# Designing a minibinder against a MOSC domain-containing protein

The target is a MOSC domain-containing protein from Dermacoccaceae.

Target sequence: MTMRVVHLAIYPEKGAPGVDLSTVAVEQEGLAGDRRKKAAIHLVTMPDMDQDDPPRANIVVDTAGTDLESLVGQQLQLGTVTLGVTQRPSNCPGIYADVIRPGQVSVGDDIDVTAPDQTD

Starting binder: PPPTEEEAEELYRELRAYLFALRQYARRRRRGELGRRASRRQLRVIRRLRRLFRRRLRRFRRRR

Structure prediction before any mutation:
Amino acid sequence: MTMRVVHLAIYPEKGAPGVDLSTVAVEQEGLAGDRRKKAAIHLVTMPDMDQDDPPRANIVVDTAGTDLESLVGQQLQLGTVTLGVTQRPSNCPGIYADVIRPGQVSVGDDIDVTAPDQTD
Amino acid sequence: PPPTEEEAEELYRELRAYLFALRQYARRRRRGELGRRASRRQLRVIRRLRRLFRRRLRRFRRRR
Repeated sequence: MTMRVVHLAIYPEKGAPGVDLSTVAVEQEGLAGDRRKKAAIHLVTMPDMDQDDPPRANIVVDTAGTDLESLVGQQLQLGTVTLGVTQRPSNCPGIYADVIRPGQVSVGDDIDVTAPDQTD
Repeated sequence: PPPTEEEAEELYRELRAYLFALRQYARRRRRGELGRRASRRQLRVIRRLRRLFRRRLRRFRRRR
């Protein structure tokens, strides 16, 4: 069973509540309309969001049991987008990713884990 | 014919997404984080997910 996008959000303004989206363009620097941040994209799980002060995350994933932290160093394909998972945040759950291939992602898209580009 | 495992899994995935959206809405309301515009936007997403789930549930129950 593959992972799936269940929620998309952007945070255009500091300290303001996020904006929930059903679909969004993913640009080289992150989700369209999101504030620029150190990491282009922050992904978390549904349990990560089920707390009193949840992370301000961009993509919430139904992992179907996969541990998101195991994906560091891997690539993710979702919609027409390819992300490269770079690191675990030091102060919050989930994973950070950079954009390898821009495109469009929607709630309900499957997420496929792909091997990193290993060709010389 | 009986539902396939795949059909049941798809129904469950839509239910999970809908219930998640409800939990996020309830949390944000409890914390006072929703103004009128934010509430309306989030409720619109929730209603769409509810509609999609109900439509799939209807097909699943009919199995004709």

All structures and binding outcomes here are computed predictions, not measurements.

## Variant 1

The starting binder is the first template, meaning the best design so far. Its E9, in helix 1, rests against target M1. Does E9Y make the association less stable?

Result: No, predicted stability rises greatly, and this becomes the template. Y9 still touches M1, and an aromatic ring probably suits that methionine better than a carboxylate does. Binder R13 shifts from target M1 to A64, and binder R48 reaches target V107.

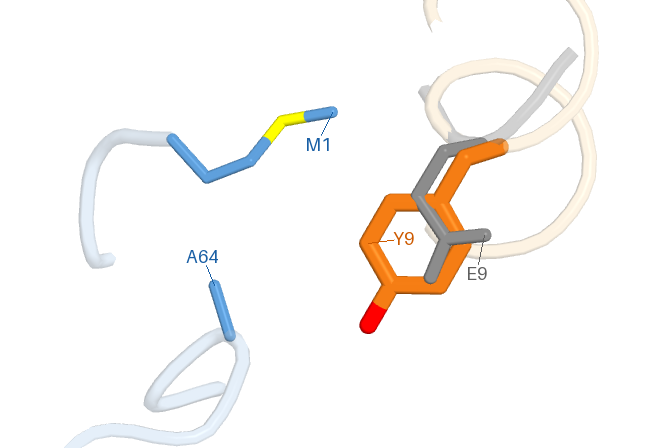
E9Y near target M1 and A64, with the old binder laid onto the new pose (old side chain gray, new orange, target residues blue). Dashes in these pictures mark polar contacts in a single prediction; only those that persist from model to model count as bonds in the text.

## Variant 2

Binder E6 touches target M1, F20 nestles among target V6, H7, M46, M49, D50 and V60, and Q42 in helix 2 hydrogen-bonds to target D20. Do E6Q, F20M and Q42H weaken binding?

Result: Yes, predicted binding falls sharply, and no reliable bound arrangement emerges. Losing the ring from a largely hydrophobic patch is a plausible cause, though the substitutions cannot be separated.

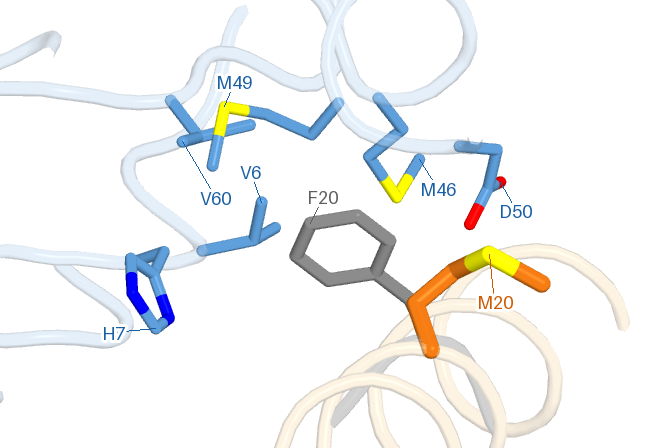
F20M laid onto the template's pose, with target V6, H7, M46, M49, D50 and V60.

## Variant 3

Binder Y9 meets target M1, loop residue E33 meets target P17, and V45 sits against target L21, S22 and V107. Do Y9E, E33R and V45L bring stronger binding?

Result: No, modelled binding is much weaker. E9 still touches M1, but R33 only grazes target D53, and L45 finds no lasting partner. Undoing the tyrosine substitution probably explains at least part of the loss.

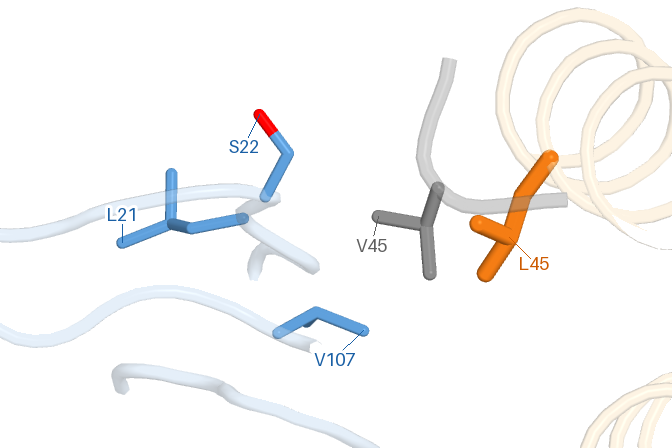
V45L with target L21, S22 and V107.

## Variant 4

Binder E6 and E10 touch target M1, E10 also pairs with target R4, and Q24 hydrogen-bonds to target D50. Do E6N, E10Q and Q24F tend to improve or spoil binding?

Result: They tend to spoil it, in the prediction. F24 gains packing against target H7 and M49, but N6 disengages, Q10 only brushes R4, and binder Q42 loses its bond to target D20. The lost polar interactions may outweigh the new packing.

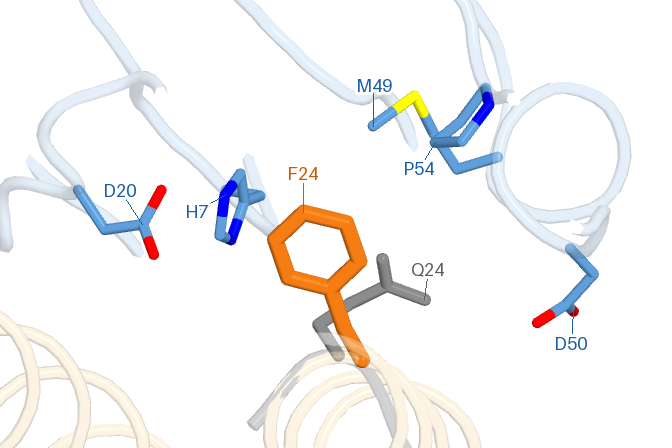
Q24F with target H7, D20, M49, D50 and P54.

## Variant 5

Binder Q24 bonds to target D50, while in helix 2, L49 leans on target V107 and L52 skims target G108. Is binding impaired by Q24T, L49N and L52I?

Result: Not at all; predicted binding is enhanced, and this becomes the template. T24 rests on target H7, while N49 and I52 make only light contact around V107. Binder R31 gains a salt bridge to target D53, and binder R28 and V45 settle against target D20. The compact threonine may let the helices seat better, but credit belongs to the set.

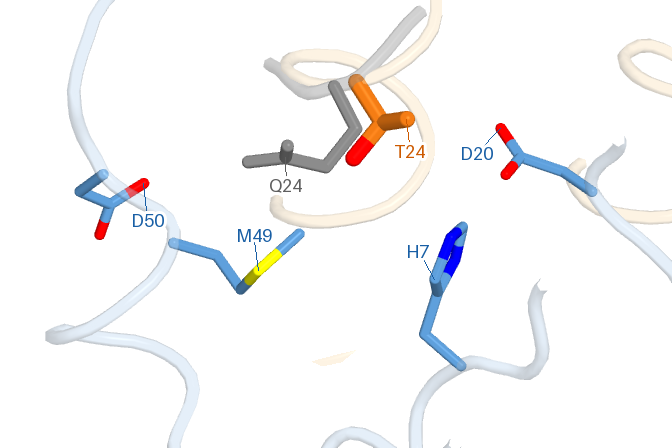
Q24T with target H7, D20, M49 and D50.

## Variant 6

Binder F20 fills the hydrophobic patch, T24 touches target H7, and R31 pairs with target D52 and D53. Do F20V, T24E and R31Y make the association less stable?

Result: Yes, it is predicted to be far less stable, with no dependable pose. Valine may underfill the patch, while the other substitutions make the binder less positive beside an acidic target loop.

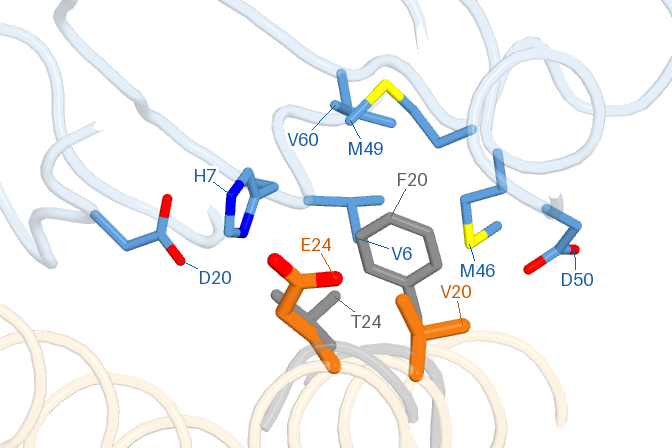
F20V and T24E laid onto the template's pose, with target V6, H7, D20, M46, M49, D50 and V60.

## Variant 7

Binder E6 touches target M1, F20 reaches target V60 within the patch, and R30 pairs with target D52. Do E6I, F20Y and R30Y weaken binding?

Result: Yes, computed binding drops steeply. Y20 keeps most of the patch but loses V60, I6 scarcely meets M1, and Y30 disengages. A hydroxyl may suit the patch poorly, though lost salt bridges, including binder R31's to target D53, could also matter.

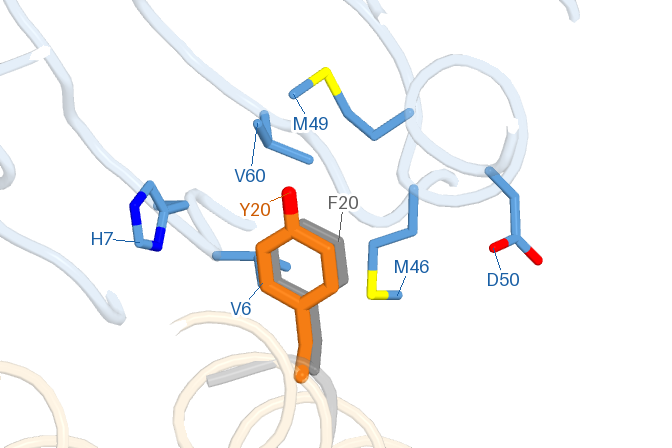
F20Y with target V6, H7, M46, M49, D50 and V60.

## Variant 8

Binder E6 touches target M1, R41 lies against target V19, and Q42 bonds to target D20. Do E6D, R41L and Q42M bring stronger binding?

Result: No, predicted binding weakens greatly, and the binder cannot be placed with confidence. Hydrophobic replacements may suit the area around D20 poorly, but no contacts are available to explain the loss.

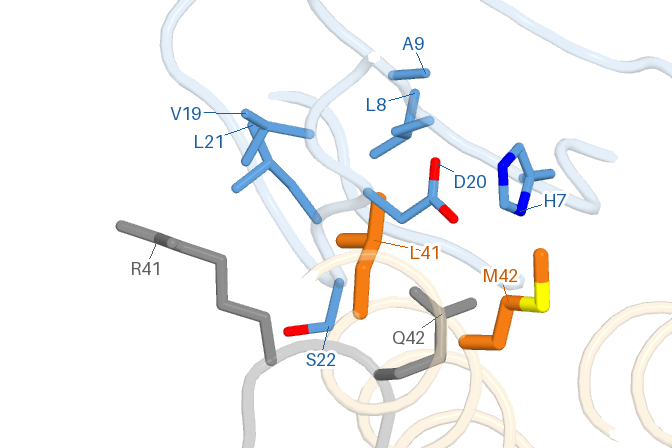
R41L and Q42M laid onto the template's pose, with target residues including V19, D20 and L21.

## Variant 9

Binder R13 bonds to the backbone of target T2, pairs with D62 and touches A64, despite the like charge of target R4 nearby. Binder R23 pairs with target D50, and N49 grazes target V6 and V107. Do R13M, R23M and N49V improve or spoil binding?

Result: They are predicted to spoil it. M13 lies along R4, D62 and A64, M23 disengages, and V49 grazes V107. Packing probably cannot replace the arginines' polar bonds.

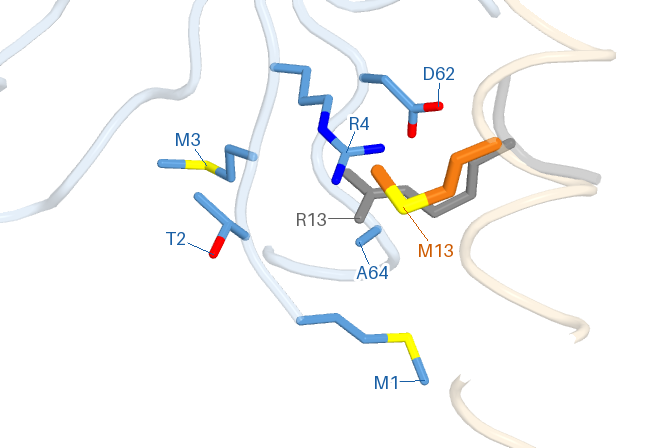
R13M with target M1, T2, M3, R4, D62 and A64.

## Variant 10

Binder R16 pairs with target D62, R44 brushes target S22, and I52 brushes target V107 and G108. Is binding impaired by R16K, R44S and I52Y?

Result: Yes, modelled binding is severely impaired. K16 keeps the salt bridge and adds target M46, while S44 and Y52 hold no contact. Binder E6, E14 and R41 also lose partners, hinting at a broader shift whose cause is unclear.

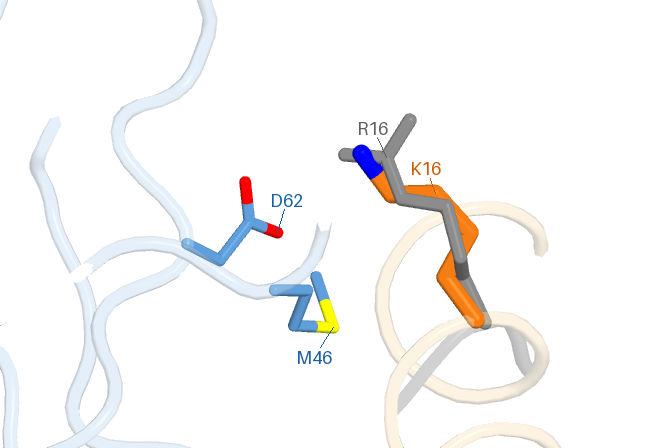
R16K with target M46 and D62.

## Variant 11

Binder E14 pairs with target R4, R27 rests on target P54, and R56 lies near R4's like charge. Do E14R, R27H and R56N make the association less stable?

Result: Yes, predicted stability plunges, leaving no trustworthy pose. Turning attraction to R4 into repulsion is a likely contributor, although E14R is not tested alone.

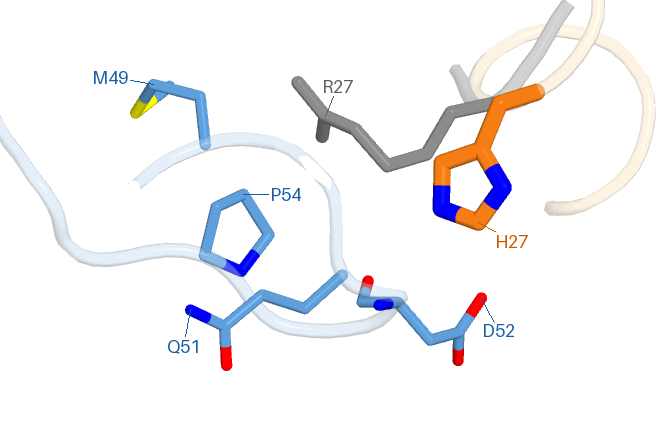
R27H laid onto the template's pose, with target M49, Q51, D52 and P54.

## Variant 12

Binder E7 and A38 have no steady partners, while Q42 touches and hydrogen-bonds to target D20. Do E7D, A38Q and Q42A weaken binding?

Result: No, they are predicted to strengthen it, and this becomes the template. D7 stays free, Q38 grazes target V19, A42 grazes D20, and binder R41 moves from V19 to target L21. The hydrogen bond appears dispensable here, but these modest contacts do not explain the gain.

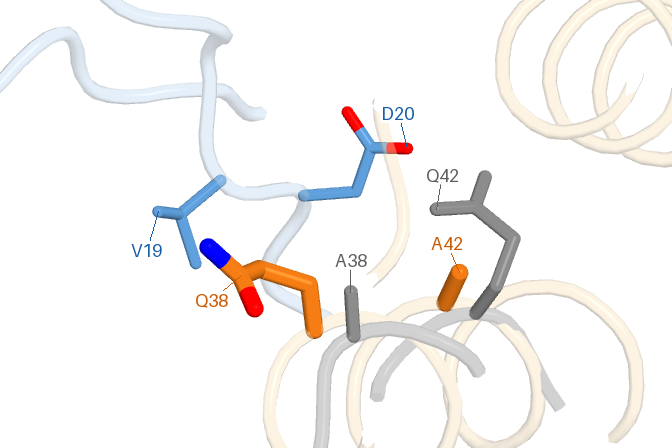
Q42A and A38Q with target V19 and D20.

## Variant 13

Binder R29 and R61 make no lasting contact, and R56 sits near target R4. Do R29A, R56E and R61L bring stronger binding?

Result: No; predicted binding roughly matches the template, which stays. None of the new residues engages the target, suggesting that the repulsion between R56 and R4 costs little.

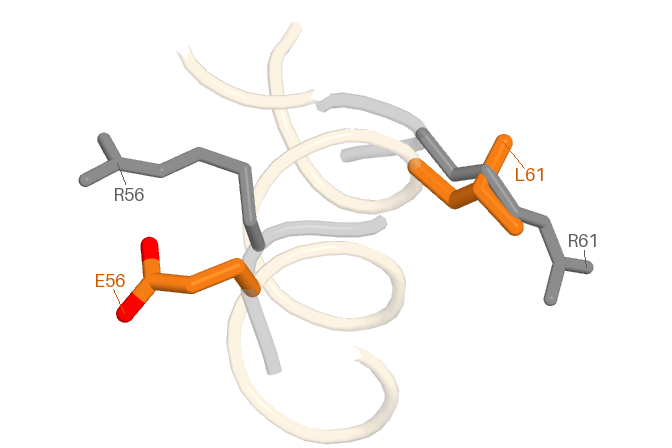
R56E and R61L, with no target residue close enough to draw.

## Variant 14

Binder Y18, L22 and R61 all lack steady target contacts. Do Y18F, L22I and R61L improve or spoil binding?

Result: They seem to do neither in the model. The replacements also stay clear of the target, which probably explains the tolerance.

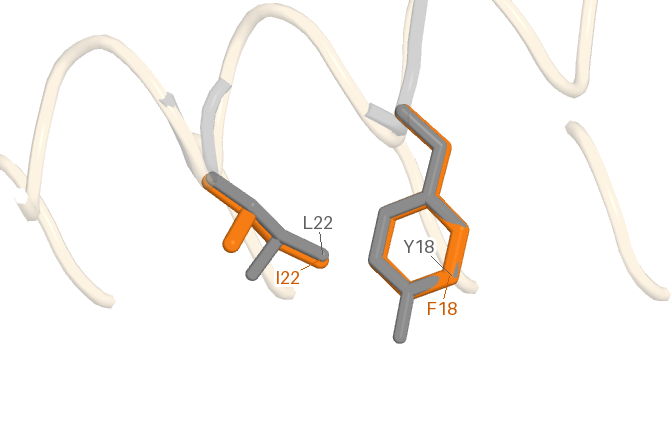
Y18F and L22I, with no target residue close enough to draw.

## Variant 15

Binder R16 forms a salt bridge with target D62. Is binding impaired by R16D?

Result: No, predicted binding is preserved, and the template stays. D16 loses the bridge and only skims target M46. That bridge apparently contributes little, perhaps because binder R13 also pairs with D62.

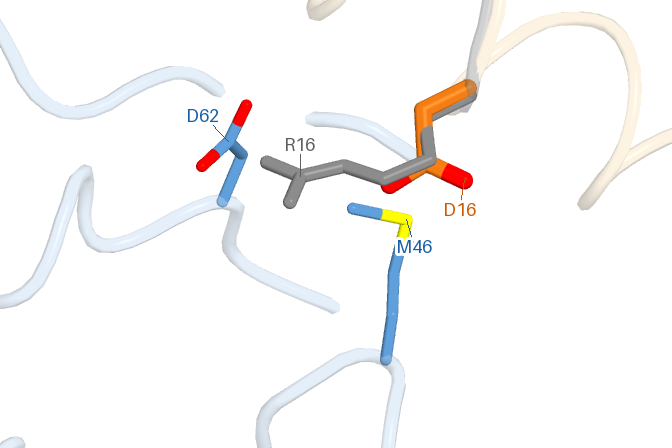
R16D with target M46 and D62.

## Variant 16

Binder R13 links the backbone of target T2 with the carboxylate of target D62. Does R13V make the association less stable?

Result: Yes, computed stability collapses, and no convincing pose remains. Valine can make neither bond and probably lacks the reach that lets methionine retain some packing in variant 9.

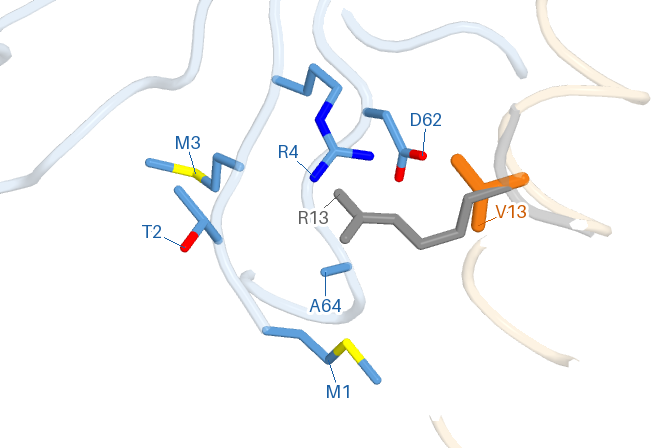
R13V laid onto the template's pose, with target M1, T2, M3, R4, D62 and A64.

## Variant 17

Binder L22, in helix 1, has no regular target partner. Does L22I weaken binding?

Result: No, predicted binding looks unaffected. I22 likewise makes no steady contact, consistent with variant 14.

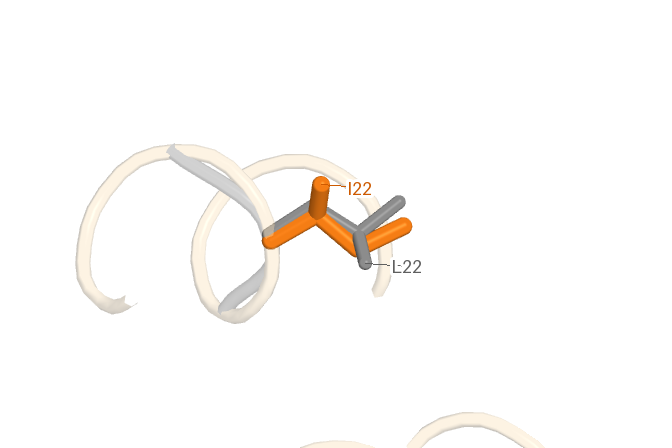
L22I, with no target residue close enough to draw.

## Variant 18

Binder F20 contacts target V6, H7, M46, M49 and V60. Does F20Q bring stronger binding?

Result: No, predicted binding weakens dramatically. Q20 retains only M46, and binder R23 and R31 lose their salt bridges to target D50 and D53. This lone substitution suggests that the nonpolar ring both fills the patch and positions the helix.

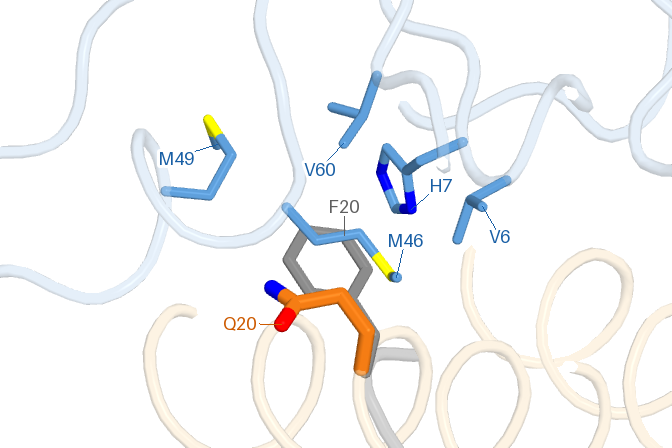
F20Q with target V6, H7, M46, M49 and V60.

## Variant 19

Binder R28 lies against target G18 and D20, forming a salt bridge with the latter. Does R28Y improve or spoil binding?

Result: It is expected to spoil it. Y28 touches and hydrogen-bonds to D20, but binder F20 loses target V6 and binder T24 loses target H7. A neutral ring probably replaces the charge pair poorly and nudges the helix.

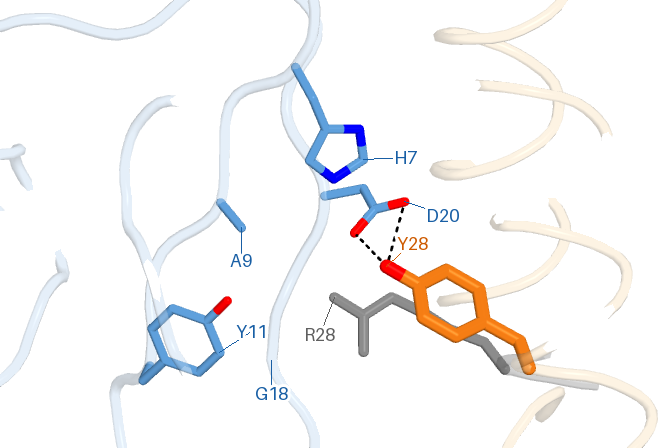
R28Y with target H7, A9, Y11, G18 and D20.

## The final design

Variant 12 is the best overall, with a confidently modelled interface and far stronger predicted binding than the start. It carries E7D, E9Y, Q24T, A38Q, Q42A, L49N and L52I.

Final binder: PPPTEEDAYELYRELRAYLFALRTYARRRRRGELGRRQSRRALRVIRRNRRIFRRRLRRFRRRR

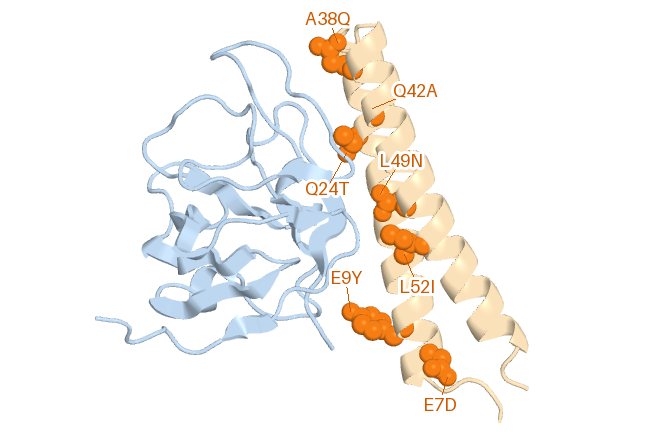
The final complex, with the target pale blue, the binder pale orange and side chains that differ from the start as orange spheres.

## What this target wants

The predictions favor phenylalanine at binder position 20, against target V6, H7, M46, M49 and V60. They favor tyrosine at 9 beside target M1, arginine at 13 for target T2 and D62, and arginine at 28 for target D20. Single substitutions support each of these.

Grouped substitutions give weaker support for acidic binder residues at 10 and 14 near target R4, arginines at 23 and 31 facing the target's acidic D50–D53 loop, and compact residues at 24, 42 and 45.

Binder positions 16 and 22 tolerate the changes tried alone, and 18, 29, 56 and 61 appear permissive in combination. The predictions argue against replacing F20, shortening R13 to valine, or trading the charges at binder 13 and 28 for neutral side chains.